Interviewer: Which surface does this nanobody cover?

Designer: A largely helical face of a bacterial protein containing the C-terminal domain of the heat-inducible transcription repressor HrcA, where lysines and glutamates surround a small hydrophobic patch. All structures and binding effects here are predictions from modelled interfaces, not measurements.

Interviewer: The target sequence is: MLSDRKKFLLETIIKEYVKTATPVSSGMLVEKYKLAVSPATVRNEMMELEEEGYIHQPHTSAGRLPTGLAYESFWQDLLTIKKRKELKEAEIKILENLFKREEAAYKQTAKTIAELANGAVFWAFHKNDLYYTGLANLFVQPEFKQVNAVCDMSGIIDRLEEIIDDIFEGLKEGEQAMIGPKNPFGNFLSTVLVKYKDKGRSGLFGIIGPMRMDYGRNLALVEFIKNKFA

The starting nanobody, our first reference, is: QVQLVESGGGLVQAGGSLRLSCAASGFTFGTNLTAWFRRAPGKEREFVAYISSSGDRTEYTDSVKGRFTISRDHAKNTVSLQMNSLRPEDTAVYYCAKFQDRSDWSSDYWGQGTRVTVSA

Numbering is sequential along each chain. What happens with the binder's Tyr50 to Arg and Arg57 to Gly?

Designer: In CDR2, Tyr50 rests on target Ile94 and hydrogen-bonds to Thr112, while Arg57 lies against target Lys111 and bonds to the Gln108 backbone. The variant is predicted to be strongly deleterious, with no reliable pose. Losing either side chain could be responsible.

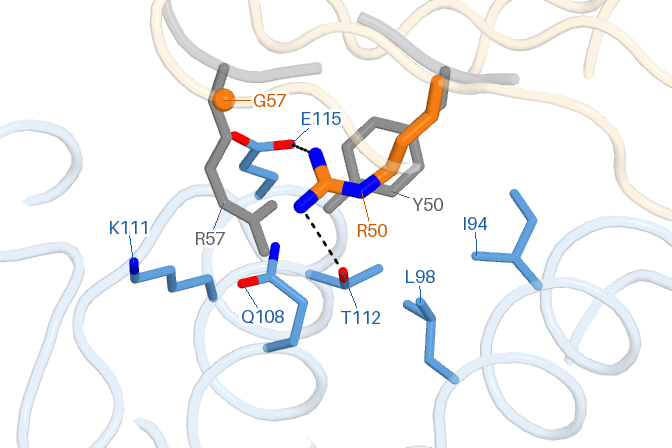
Tyr50 to Arg and Arg57 to Gly, with old side chains gray, new ones orange, and target residues, including Ile94, Gln108 and Thr112, blue. The close-ups each come from a single predicted structure, whose polar contacts are dashed; the discussion ignores those that don't recur across predictions.

Interviewer: What about Asp101 to Ser with Ser103 to Arg, in CDR3?

Designer: Asp101 grazes target Asn118 and Arg217, and Ser103 sits against target Val18. This pair is predicted to be strongly deleterious, leaving the binder's placement uncertain. Added positive charge may suit the nearby target arginines poorly.

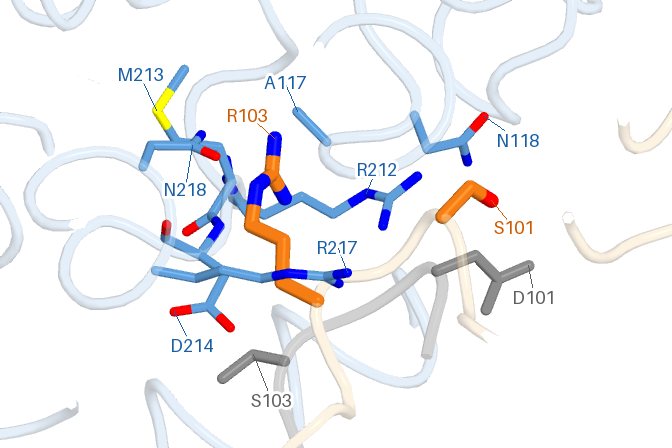
Asp101 to Ser and Ser103 to Arg, overlaid on the reference pose near target Asn118, Arg212 and Arg217.

Interviewer: And Ala35 to Phe with Arg102 to Asp?

Designer: Ala35 in CDR1 just reaches target Ile94, and Arg102 in CDR3 sits near the like-charged target Arg212. The combination is predicted to be strongly deleterious, and no dependable pose emerges. Phenylalanine might crowd the interface, outweighing any relief of repulsion, but the effects cannot be separated.

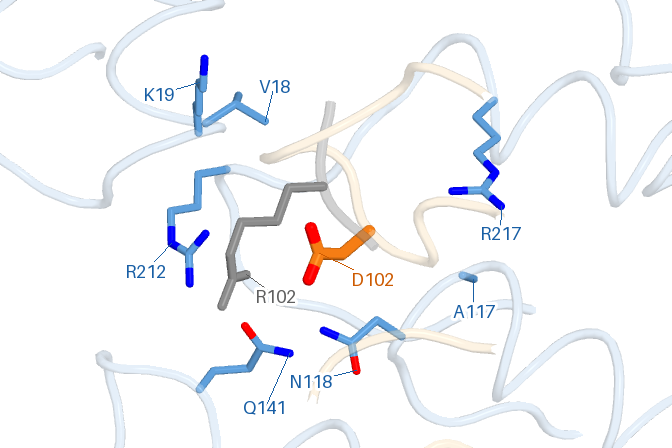
Arg102 to Asp, overlaid on the reference pose near target Lys19, Arg212 and Arg217.

Interviewer: How does Tyr50 to Arg fare with Ser103 to Asn?

Designer: These replace the ring on target Ile94 and Thr112 and the serine on target Val18. The effect is predicted to be strongly deleterious. There is no trustworthy pose, though burying a charge beside isoleucine is plausibly costly.

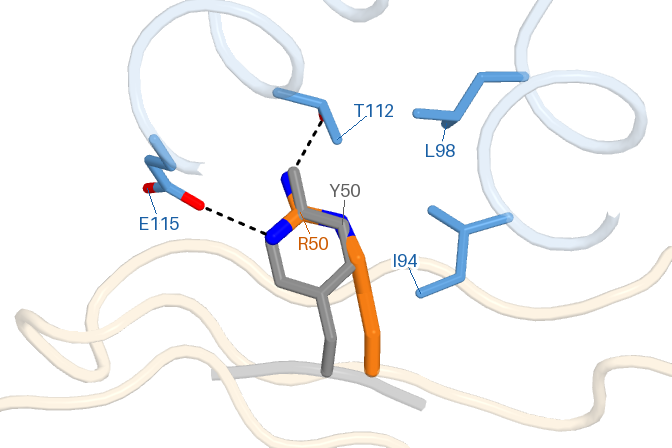
Tyr50 to Arg beside target Ile94, Leu98, Thr112 and Glu115.

Interviewer: And Tyr50 to Arg with Ser52 to Thr?

Designer: Besides that tyrosine, this changes a CDR2 serine that brushes target Glu115. It too is predicted to be strongly deleterious, without a settled pose. Arg50 is the common suspect across three variants, although it never appears alone.

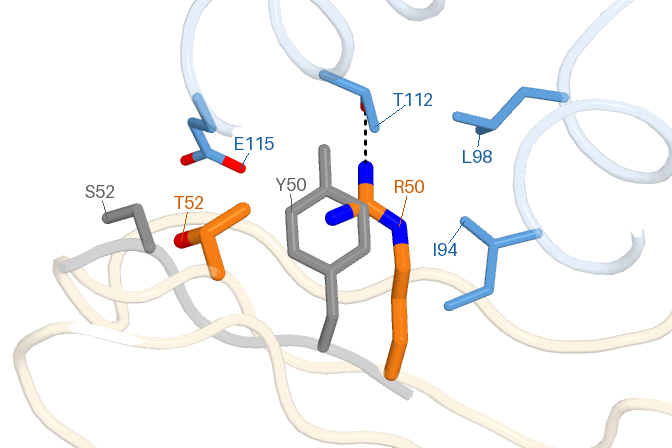
Tyr50 to Arg and Ser52 to Thr near target Ile94, Thr112 and Glu115.

Interviewer: What of Arg102 to Lys with Asp104 to Ile?

Designer: Arg102 neighbours target Arg212, while Asp104, also in CDR3, has no consistent target partner. Together the mutations are predicted to be strongly deleterious, and the complex is poorly defined. Lysine preserves the charge, so suspicion leans toward losing aspartate, but the contacts do not explain it.

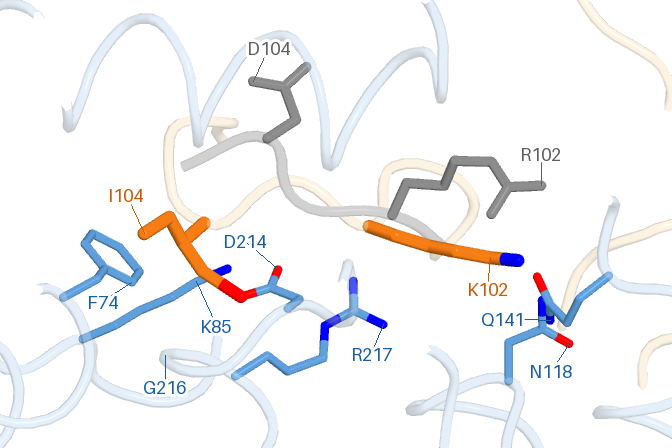
Arg102 to Lys and Asp104 to Ile near target Lys85, Asp214 and Arg217.

Interviewer: Suppose we take Asp104 to Trp and Asp108 to Tyr?

Designer: Asp104 lacks a stable contact, but Asp108 in CDR3 lies against target Lys88. This variant is predicted to be strongly deleterious, with no credible placement. Trading two acids for bulky rings may spoil the charge match with a lysine-rich surface.

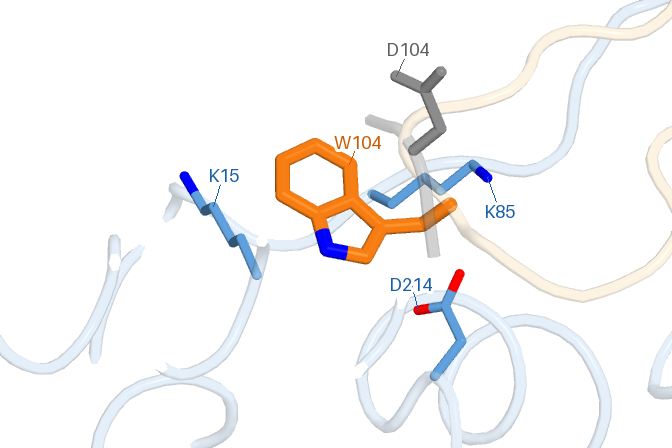
Asp104 to Trp near target Lys15, Lys85 and Asp214.

Interviewer: What about Ser52 to Gly with Ser54 to Ile?

Designer: In CDR2, Ser52 skims target Glu115 and Ser54 has no lasting contact. The pair is predicted to be strongly beneficial and becomes the reference. Gly52 still skims Glu115, while Ile54 settles on target Ala136 and Val140. Binder Arg57 gains a hydrogen bond to target Thr112 and a salt bridge with Glu115. Isoleucine probably adds hydrophobic burial, and glycine may let the loop adjust, but neither can take sole credit.

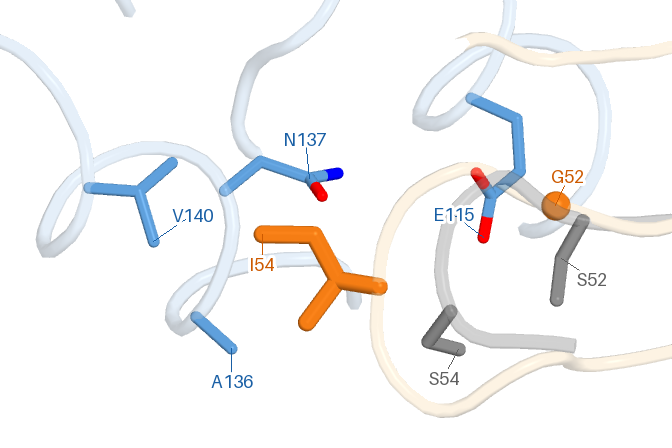
Ser52 to Gly and Ser54 to Ile near target Glu115, Ala136 and Val140.

Interviewer: From there, what do Asp104 to Arg and Ser106 to Arg do?

Designer: In this reference, Asp104 lightly touches target Lys19 and Arg217, and its CDR3 neighbour Ser106 grazes target Lys88. The change is predicted to be deleterious. The arginines only brush Lys19 and Lys88. Binder Arg45 loses its salt bridge to target Glu89, and binder Arg57 its hydrogen bonds to Gln108 and Thr112. Repulsion from the lysines may shift the whole binder.

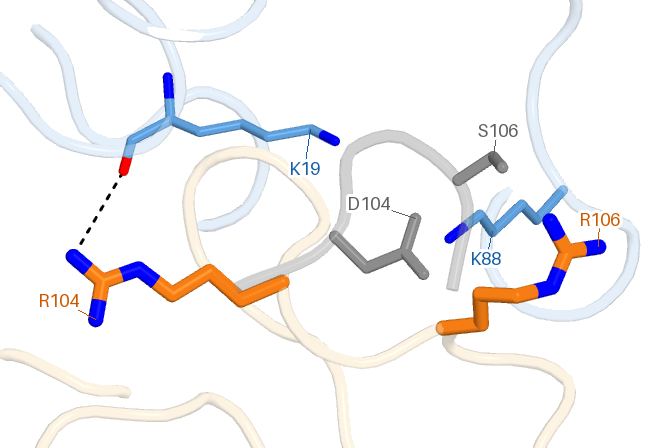
Asp104 to Arg and Ser106 to Arg near target Lys19 and Lys88, with the reference overlaid on the new pose.

Interviewer: And Arg57 to Lys with Asp101 to Ser?

Designer: Arg57 engages target Gln108, Lys111, Thr112 and Glu115, whereas Asp101 scarcely meets target Asn118. This is predicted to be strongly deleterious, yielding no reliable pose. Lysine probably cannot reproduce arginine's spread of hydrogen bonds, though Ser101 also appears in an earlier unfavorable variant.

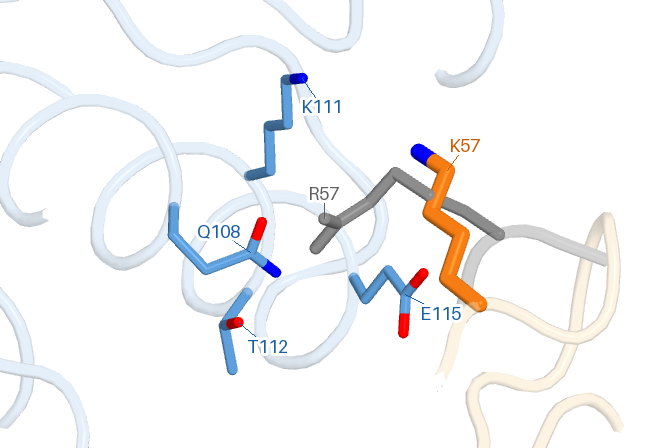
Arg57 to Lys among target Gln108, Lys111, Thr112 and Glu115.

Interviewer: How about Gly52 to Arg with Asp104 to Trp?

Designer: Both have only glancing contacts, Gly52 with target Glu115 and Asp104 with target Lys19 and Arg217. Their replacement is predicted to be strongly deleterious, and the pose is unresolved. Position 52 may lack room, or losing the aspartate may unsettle CDR3.

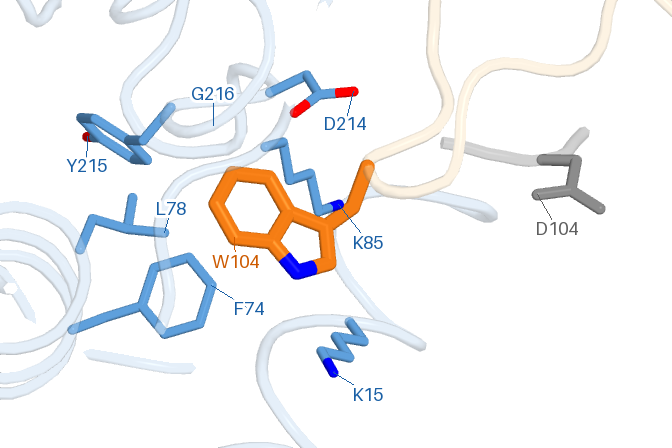
Asp104 to Trp, overlaid on the reference pose near target Lys15, Phe74 and Lys85.

Interviewer: What happens with Asp104 to His and Asp108 to Tyr?

Designer: Asp104 borders target Lys19 and Arg217, and Asp108 rests on target Lys88. The variant is predicted to be strongly deleterious. His104 grazes target Val18 and Lys19, and Tyr108 lies against target Lys88 and Ala90. However, binder Arg45 loses its bridge to Glu89, and binder Arg57 its bond to Gln108. Local packing apparently fails to repay the lost charges and polar bonds.

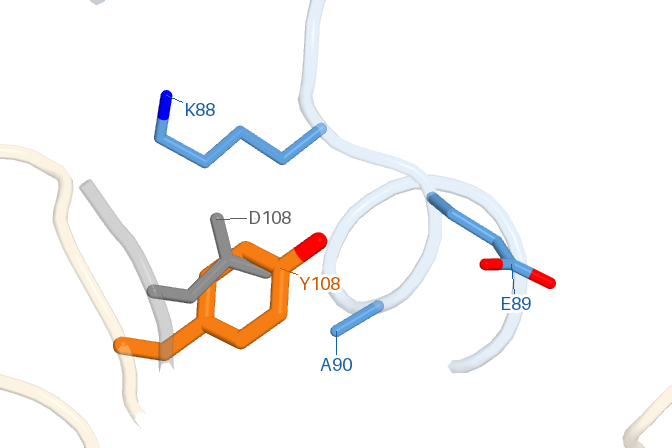
Asp108 to Tyr beside target Lys88, Glu89 and Ala90.

Interviewer: And Ile54 to Tyr with Trp105 to Tyr?

Designer: Ile54 covers target Ala136 and Val140, while Trp105 in CDR3 contacts target Lys15, Val18, Phe74, Lys85 and Asp214. The exchange is predicted to be neutral, so the reference stays. Tyr54 meets target Asn137 and Val140, and Tyr105 meets target Lys85, Lys88 and Arg217. Binder Arg102 gains packing on Lys19, while binder Glu59 loses it on Gln108. The gains and losses seem to balance.

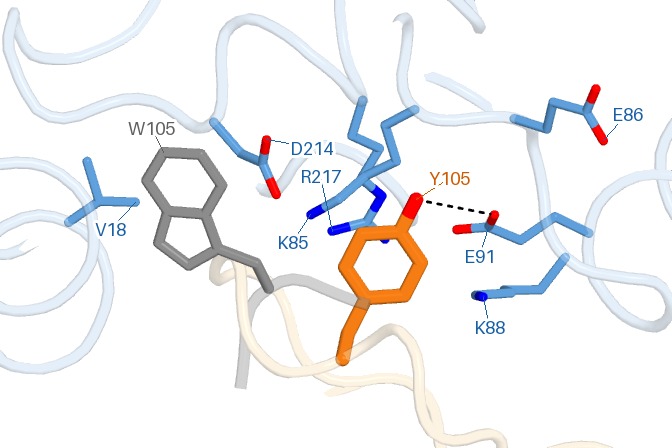
Trp105 to Tyr near target Val18, Lys85, Lys88 and Arg217.

Interviewer: What about Arg102 to His with Trp105 to Phe?

Designer: Arg102 is close to target Arg212, and Trp105 spans the patch around target Phe74. This pair is predicted to be neutral and is not kept. His102 grazes target Val18, Asp214 and Arg217, and Phe105 only brushes target Lys88. Binder Arg57 loses its bonds to target Thr112 and Glu115 and sits near the like-charged Lys111. Less repulsion at position 102 might offset those losses.

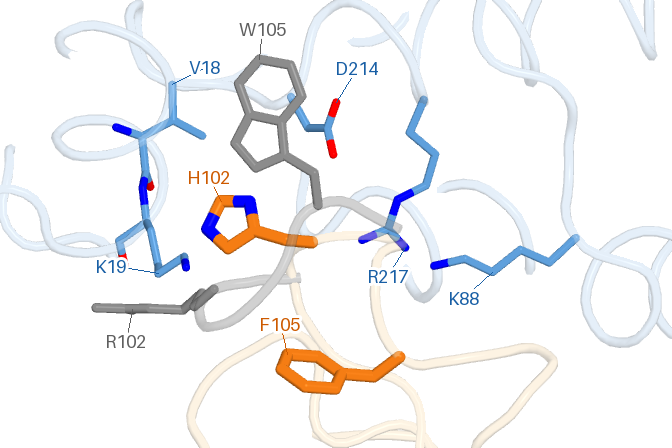
Arg102 to His and Trp105 to Phe near target Val18, Lys88 and Arg217, with the reference overlaid on the new pose.

Interviewer: And Phe99 to Leu with Gln100 to Pro?

Designer: In CDR3, Phe99 contacts target Ala90, Glu91, Ile94 and Leu116, while Gln100 now hardly reaches target Arg217. The mutations are predicted to be beneficial, and both enter the reference. Leu99 keeps those contacts except Leu116, and Pro100 rests on target Lys88 and Glu91. Binder Asp108 gains packing on target Ala90 and a hydrogen bond to its backbone, and binder Trp110 reaches Glu89. A smaller side chain beside a rigid proline may seat the loop better, though their contributions are not isolated.

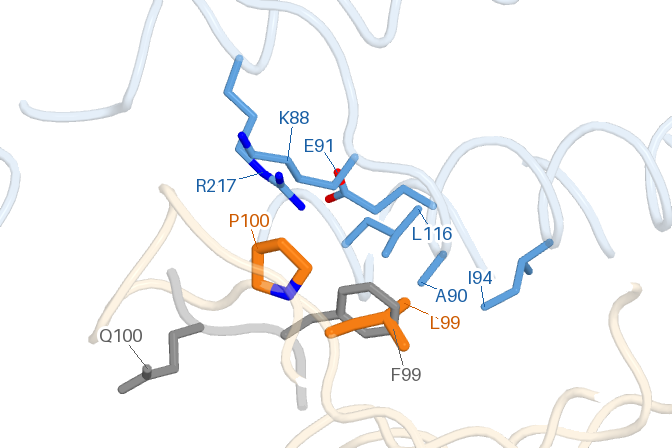
Phe99 to Leu and Gln100 to Pro near target Lys88, Ala90, Glu91 and Ile94.

Interviewer: Which design comes out best overall?

Designer: The one carrying Ser52 to Gly, Ser54 to Ile, Phe99 to Leu and Gln100 to Pro, a set predicted to be strongly beneficial relative to the start, with a confidently modelled interface.

Its sequence is: QVQLVESGGGLVQAGGSLRLSCAASGFTFGTNLTAWFRRAPGKEREFVAYIGSIGDRTEYTDSVKGRFTISRDHAKNTVSLQMNSLRPEDTAVYYCAKLPDRSDWSSDYWGQGTRVTVSA

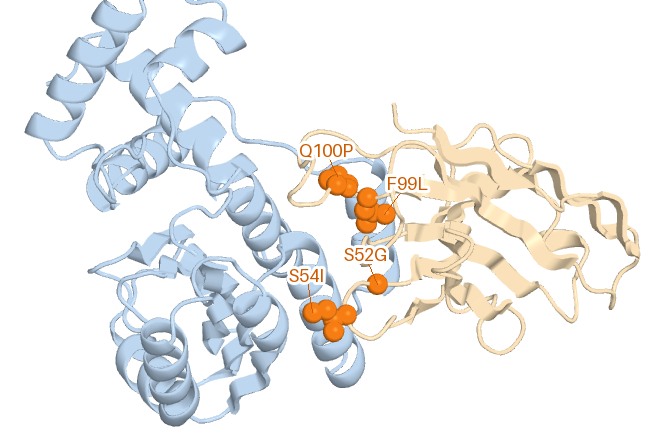
The final complex, with the target pale blue, the binder pale orange, and side chains that differ from the start as orange spheres.

Interviewer: So what does this target want from a binder?

Designer: The predictions favor hydrophobic cover over target Ala90 and Ile94, supplied by the binder's framework aromatics Phe37, Phe47 and Trp110 together with Tyr50 and Leu99, with Pro100 alongside. Around that core, binder Glu44, Arg45 and Asp62 pair with target Lys93, Glu89 and Lys100, respectively.

In CDR2, they favor tyrosine at 50 and arginine at 57 for bonding to target Thr112 and Glu115, plus glycine at 52 paired with a hydrophobic side chain at 54 reaching toward target Ala136. In CDR3, position 105 appears to tolerate other aromatics, while the aspartates at 101, 104 and 108 look worth keeping.

They disfavor arginine at 50, bulk at 35 or 52, and extra positive charge in CDR3 facing the target's lysines and arginines. Each of those cautions is inferred from paired mutations.